Fitting a minibinder to an acidic patch on a bacterial cupin

The binder covers a surface of short strands, loops and a helical turn, rich in glutamate and aspartate. It belongs to a bacterial mannose-6-phosphate isomerase-like protein of the cupin superfamily. All structures and binding changes here are computational predictions, not observations.

Target sequence: MSEQIDLSDHGPAPYVVNIEDATLENTNYRSTLWTGTYMQLTVMAIAPGDDIGLEVHEDHDQFLRIEEGRGRAQLGPAQDDLSFDREVGDDDIVMVPAGQWHNITNTGDVPLKVYSLYSPPEHVHGTVHATKADQEADPTED

Starting binder, with 64 residues and three helices: VTRYEFMLREARKKNAAQLTRMIRKLARRTARAEEKGNTAKAEEYRRLLFEVIRLLAESIARAR

Predicted complex (target, then binder):
């Protein structure tokens, strides 16, 4: 029998998972893995050349950790002022304060595998986007 | 490019301290893959582990 991790949203019940395995096994652009009252855990796989999308969350802090790949993290106080600019790779984290414009771009040539926490939750419980285009088409993502 | 090729290319950019940390990570991933019975993944990580060990040895030799 397969020992594959069940990548459905297990929240808000108590949950234990090896996050390295869950993040690497995920092939969806985004899957919510655990949604609670105050935190939401997601896993993402970002195709080469793709990105999370330039955005700002006025009411959320966000933590991201790069499990595998190479990317570029850009943050700043305005959409056209992304002066905080860093290359990121394996085991790096990105902390995104509420009110900061930000984007993470996959600058490598393999999928960028990340997991992230939102506080409080951002996405609907159980959201799955197979591709970035699926997120862009999702009416719940506004 | 394959994950193996990507990871080896990244390893070639690393100094001795970074290579040492990468070796520990790959050893852990190999062991977990073996625990889960994922023979193909374990073999891939093991091959990469040995290559990174060789890169570390070369890095140490150059520093002398």
């Amino acid at each position: 029998m397969s020992e594959q991790i069940d990548l459905s949203d297990h929240g808000p019940a108590p949950y234990v998972v090896n996050i390295e395995d869950a993040t690497l096994e995920n092939t969806n652009y985004r899957s919510t893995l655990w949604t609670g009252t105050y935190m939401q855990l997601t896993v993402m796989a970002i195709a080469p050349g793709d990105d999370i999308g330039l955005e700002v969350h006025e009411d959320h802090d966000q933590f991201l950790r790069i499990e595998e790949g190479r990317g570029r993290a850009q943050l700043g106080p305005a959409q056209d002022d992304l002066s905080f600019d860093r290359e990121v790779g394996d085991d790096d984290i990105v902390m995104v304060p509420a009110g900061q414009w930000h984007n993470i771009t996959n600058t490598g040539d393999v999928p960028l595998k990340v997991y992230s926490l939102y506080s409080p939750p951002e996405h609907v419980h159980g959201t799955v986007h197979a591709t970035k285009a699926d997120q862009e088409a999702d009416p719940t993502e506004d | 490019v394959t994950r193996y090729e990507f990871m080896l290319r990244e390893a070639r950019k690393k100094n001795a301290a970074q290579l040492t940390r990468m070796i520990r990570k790959l050893a852990r991933r190999t062991a977990r893959a073996e625990e889960k019975g994922n023979t193909a993944k374990a073999e891939e990580y093991r091959r990469l582990l040995f290559e990174v060990i060789r890169l570390l040895a070369e890095s140490i030799a150059r520093a002398r």

Initially, binder R3, R9, K25, R28, R29, R32 and K36 form salt bridges with the target's acids. Binder E10 pairs with target R70, and F6 rests against target G69 and V110. Each variant is built on the current lead, the best design so far, and compared with it. Residues are the binder's unless marked as the target's.

The first variant is V1->A + M7->Y + K36->R. V1 lies against target D109, M7 grazes target E68, and K36 pairs with target D21 and E25. The modelled interaction gets stronger, and this becomes the current lead. A1 adds a backbone hydrogen bond to target D109, Y7 hydrogen-bonds to target E68 and D90, and R36 keeps the salt bridges while reaching the backbone of target E3. Any of these added bonds could contribute.

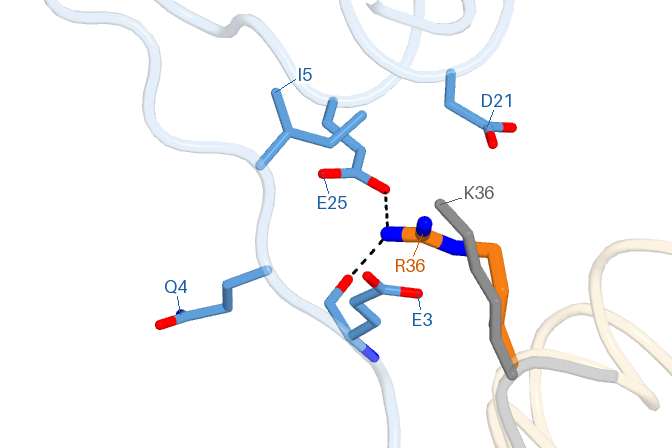
K36->R near target E3, D21 and E25, with the old side chain gray, the new one orange and target residues blue. In every panel, a dashed line is a polar contact in that particular model; the discussion ignores those that don't recur across predictions.

Y7->M + E10->M changes helix 1, where Y7 bonds to target E68 and D90 and E10 pairs with target R70. The predicted effect is strongly negative, with no reliable placement of the binder. Methionine offers neither a hydroxyl nor a charge. Since the starting design docks with M7, suspicion falls more on losing E10.

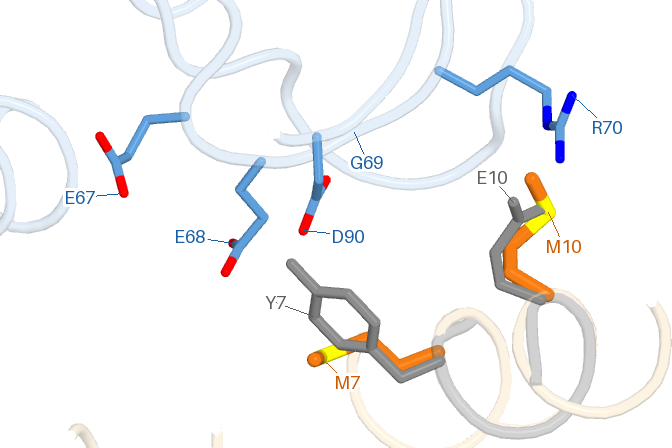
Y7->M + E10->M overlaid on the lead's pose, beside target E68, R70 and D90.

In R3->N + R28->E + G37->W, the old arginines pair with target E68 and E20 respectively, while loop residue G37 brushes target M1 and S2. The modelled interface deteriorates badly, leaving no trustworthy contacts to inspect. Lost positive charge, a new acid near target E20 and a bulky residue in the turn are all plausible causes.

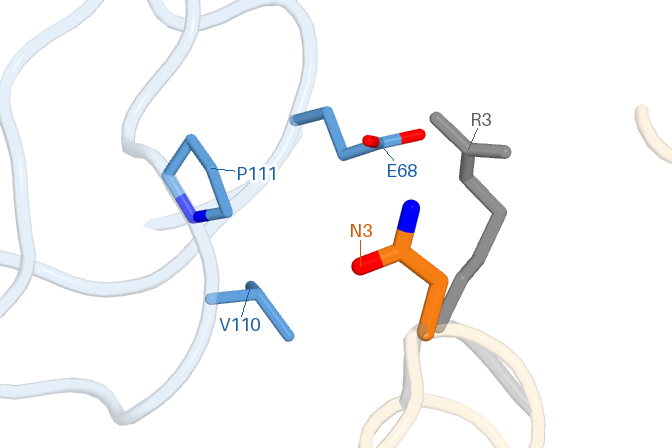
R3->N superimposed on the lead's pose, near target E68, V110 and P111.

F6->L + R36->L replaces the ring lying on target G69, R70 and V110, along with the arginine that engages target E3, D21 and E25. The pair is predicted to destabilize the complex severely, and the docking becomes uncertain. Leucine probably copies neither the flat face of phenylalanine nor the charge pairing of arginine.

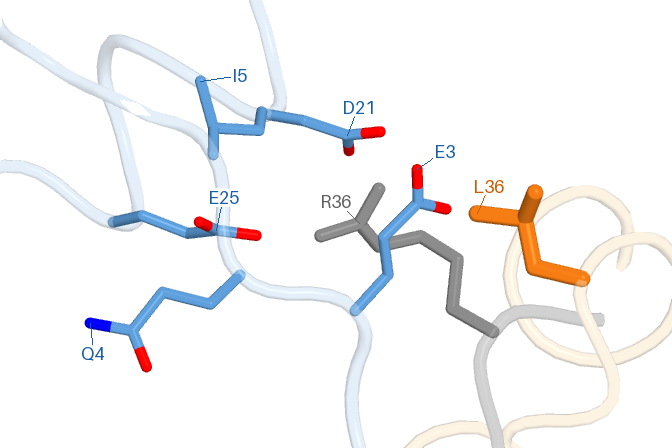
R36->L beside target E3, D21 and E25.

Next comes F6->A + E10->I + R32->K. F6 and E10 work around target G69 and R70, while R32 on helix 2 touches target N18 and pairs with target D21. The modelled interaction gets far weaker, with no dependable binding geometry. Lysine at least keeps its charge, so the missing ring and carboxylate are the likelier causes.

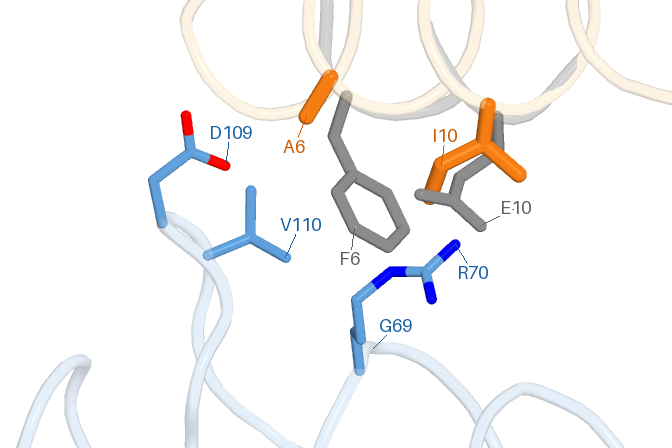
F6->A + E10->I laid over the lead's pose, with target G69, R70 and V110.

K25->N + R29->Q alters successive turns of helix 2. K25 pairs with target D90 and D91, and R29 sits among target E20, E67 and E68. The predicted effect is large and negative, and the binder finds no clear position. Amides can hydrogen-bond, but they presumably cannot offset clustered carboxylates as a cation does.

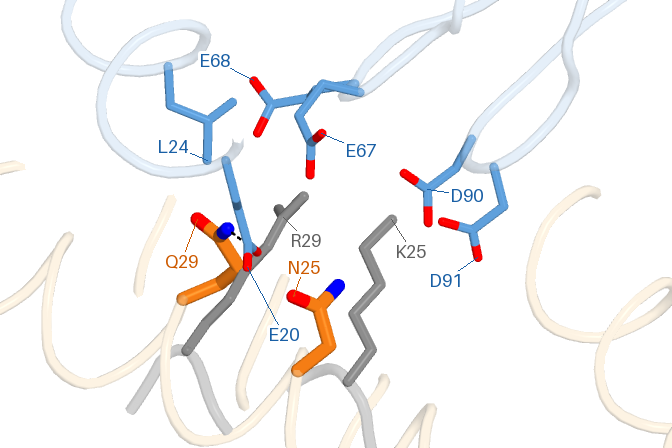
K25->N + R29->Q facing target E20, E67, E68, D90 and D91.

With R28->H + R29->N + Y45->Q, the outgoing arginines share target E20, R29 also reaches target E67 and E68, and Y45 skims target L24 and E68. The modelled interface deteriorates sharply and can no longer be defined. Shorter, largely neutral side chains likely leave that acidic cluster without partners.

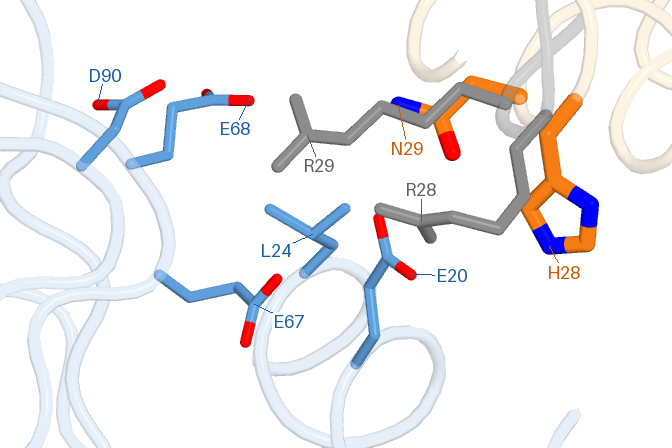
R28->H + R29->N near target E20, E67 and E68.

K41->F + Y45->W works on helix 3, where K41 only brushes target E25 and Y45 lightly touches target L24 and E68. These swaps are predicted to stabilize the complex, and both enter the current lead. F41 now sits against target L24 and E25, and W45 against target L24, suggesting a gain from burying that leucine under aromatic rings.

Elsewhere, R3 gains a hydrogen bond to the backbone of target L24, though it also nears the like charge of target K113, and R32 bonds to target N18. Y7 and K25 let go of target D90.

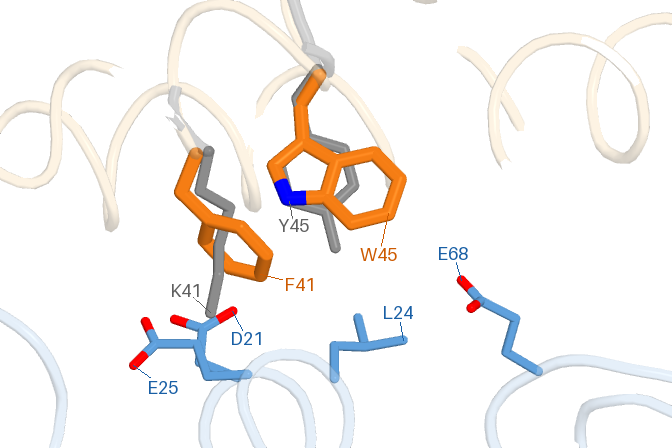
K41->F + Y45->W around target L24 and E25, with the old binder laid onto the new pose.

F6->K + F41->M exchanges the rings covering target G69 and V110 and target L24 and E25, respectively. The modelled interaction becomes much weaker, and no convincing complex emerges. A charged lysine is probably a poor cover for glycine and valine, and flexible methionine may pack less well than a ring.

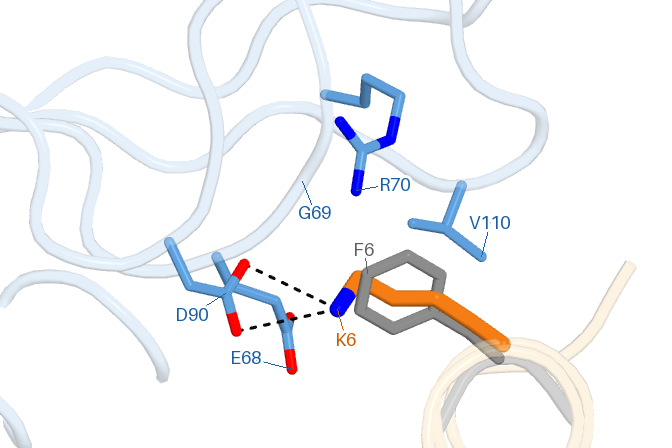
F6->K beside target G69, R70 and V110.

In A1->Y + E10->D + F41->S, A1 starts out bonded to target D109, E10 paired with target R70, and F41 against target L24 and E25. The predicted effect is heavily negative, with the binder's placement unresolved. Tyrosine may crowd the terminus, aspartate has less reach than glutamate, and serine offers little packing surface.

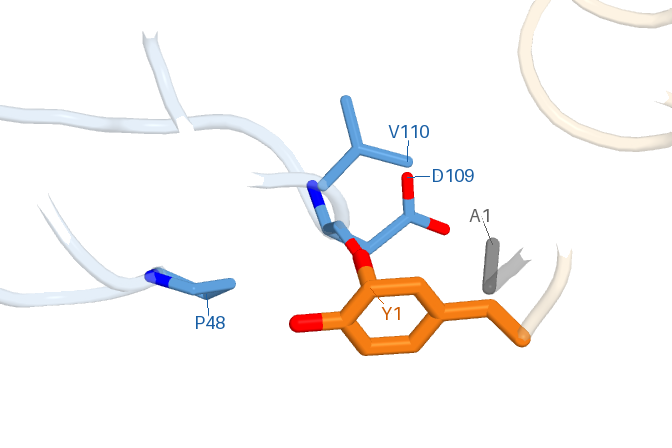
A1->Y near target P48, D109 and V110.

R3->K + E10->N + R29->F involves the salt-bridge partners of target E68, R70, and E20 and E67, in that order. The combination is predicted to destabilize the complex greatly, and it yields no credible structure. Phenylalanine might suit nearby target L24, but it would leave the neighboring acids uncompensated, while asparagine gives up the charge facing target R70.

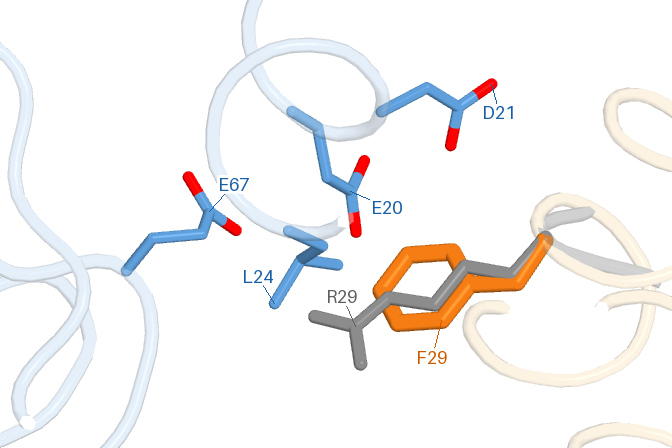
R29->F placed on the lead's pose, among target E20, L24 and E67.

E10->Q + R36->K changes the partner of target R70 and the arginine that touches target I5 and pairs with target D21 and E25. The modelled interface deteriorates drastically, with no settled orientation. Lysine makes those salt bridges in the starting design, so neutralizing E10 looks the likelier cause, although neither swap is tested alone.

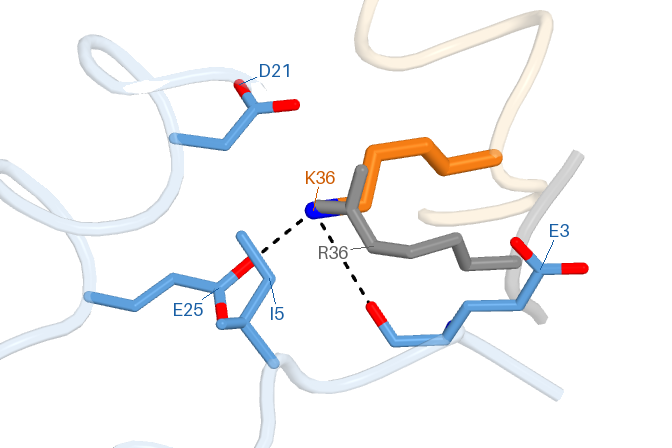
R36->K with target E3, I5, D21 and E25.

R54->P + A61->E affects helix 3 residues that have no lasting contact with the target. The predicted effect is positive, so the current lead takes both. The new residues also make no steady contact, but K25 regains target D90 and N38 settles against target S2. Proline tends to bend or break helices and might shift the binder, but the contacts do not really explain the gain.

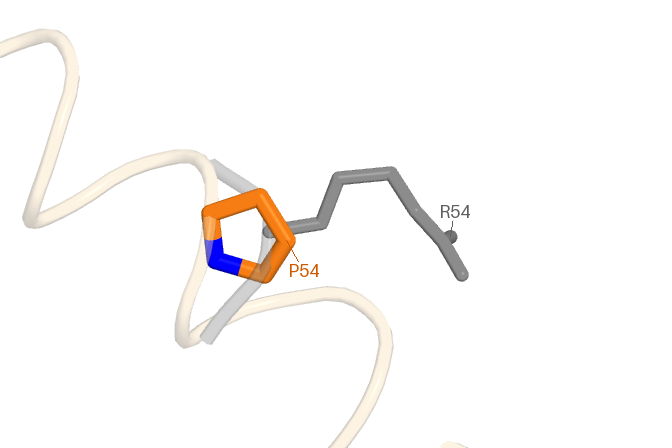
R54->P, with no target residue close enough to draw.

R3->K + R29->H replaces arginines that both touch target L24, with R3 also pairing with target E68 and R29 with target E20 and E67. The modelled interaction gets far weaker, and the binding mode is undetermined. Histidine is short and mostly neutral, and lysine lacks arginine's broad hydrogen-bonding head, so either could be responsible.

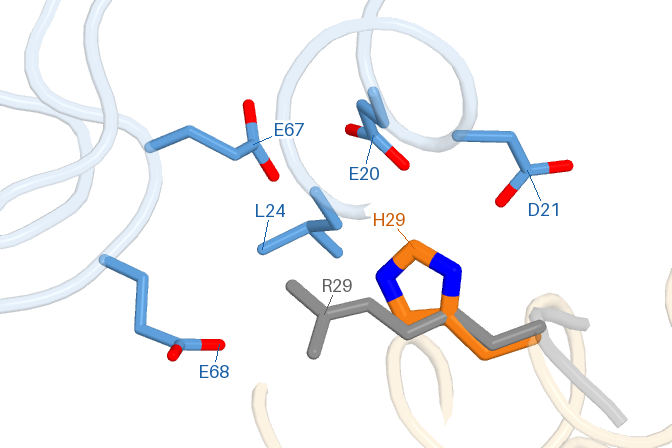
R29->H near target E20, L24 and E67.

For F6->Y + Y7->M + K13->Q, F6 begins on target G69 and V110, Y7 bonds to target E68, and K13 has no steady partner. The modelled interface deteriorates, and the current lead stays. Y6 keeps the packing and adds hydrogen bonds to target D90 and the backbone of target G69, but M7 scarcely reaches target E68 and K25 loses target D90. Those losses may outweigh the new bonds.

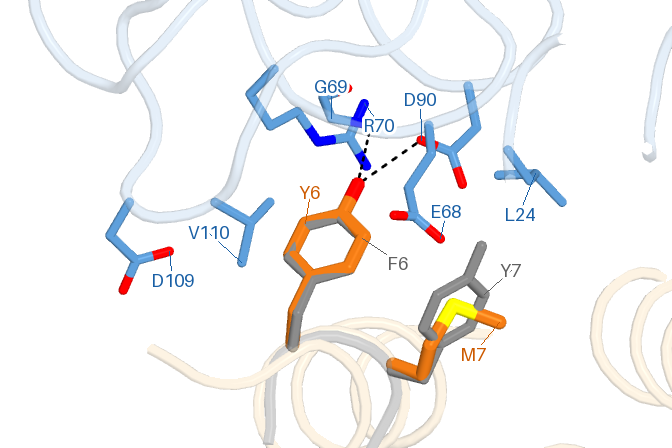
F6->Y + Y7->M beside target E68, G69, D90 and V110.

A1->V + Y7->M + R36->K restores starting residues where the current lead contacts target D109, E68, and I5, D21 and E25, respectively. This is predicted to destabilize the complex severely, leaving no reliable arrangement. The direction agrees with the first variant, but the contacts do not explain the size, since the starting design docks with these same residues.

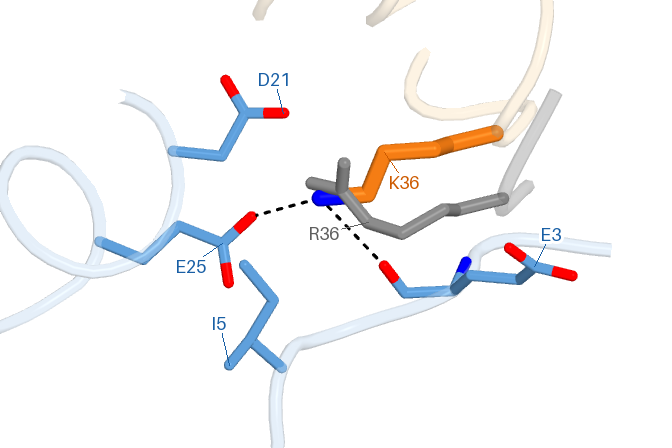
R36->K next to target I5, D21 and E25.

In K25->Y + N38->Q + T39->Y, K25 pairs with target D90 and D91, loop residue N38 touches target S2 and bonds to the backbone of target E3, and T39 grazes target S2. The predicted effect is strongly negative, and the model cannot place the binder with confidence. Losing the lysine's charge or disturbing the turn could account for it.

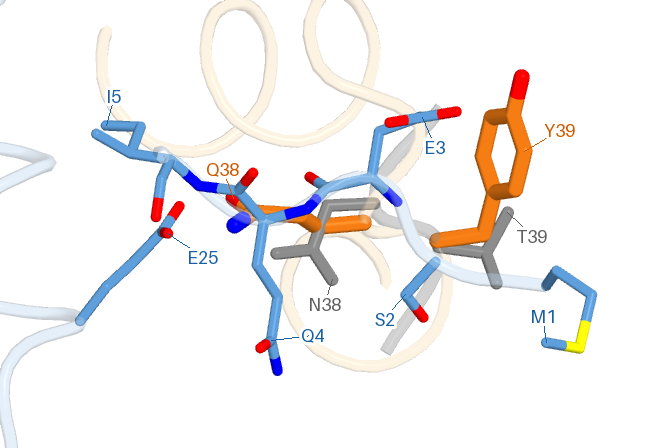
N38->Q + T39->Y overlaid on the lead's pose, near target M1, S2 and E3.

K13->E + R21->Y + R64->Q replaces basic residues that have no persistent target contact. The modelled interaction gets stronger, and all three swaps are kept. Y21 on helix 2 lies against target D91 and hydrogen-bonds to it, while E13 and Q64 have no steady partners. The tyrosine is the most visible explanation, though the altered overall charge may contribute.

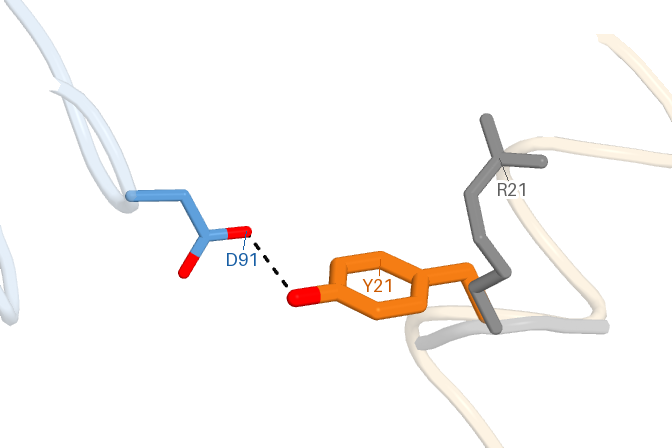
R21->Y beside target D91.

That variant is the best overall, with a confidently predicted interface and a modelled interaction far stronger than at the start. It carries V1->A + M7->Y + K13->E + R21->Y + K36->R + K41->F + Y45->W + R54->P + A61->E + R64->Q.

Final sequence: ATRYEFYLREAREKNAAQLTYMIRKLARRTARAEERGNTAFAEEWRRLLFEVIPLLAESIERAQ

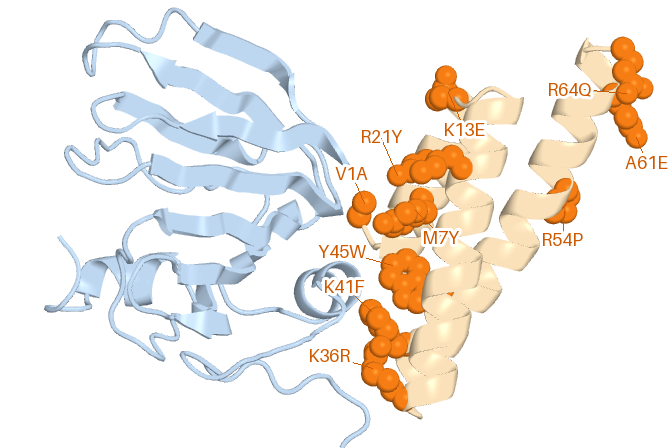
The whole final complex, with the target pale blue, the binder pale orange and side chains that differ from the start as orange spheres.

For this target, the predictions favor long cations aimed at specific acids: R3 at target E68, R9 at target D109, K25 at target D90, R29 at target E20 and E67, and R32 and R36 around target D21. They also favor glutamate at position 10, opposite target R70. Around these pairs they favor aromatics, with F6 over target G69 and V110, F41 and W45 over target L24, and Y7 and Y21 hydrogen-bonding to target E68 and D91. A small residue at position 1 appears to suit the backbone contact with target D109.

The predictions disfavor shortening or neutralizing the paired charges, most consistently at positions 10 and 29, and trading interface rings for nonaromatic side chains. Even conservative swaps deserve caution, whereas several basic residues without a partner appear dispensable. Because every variant combines swaps, these preferences are inferred from recurring patterns and are not established for any single position.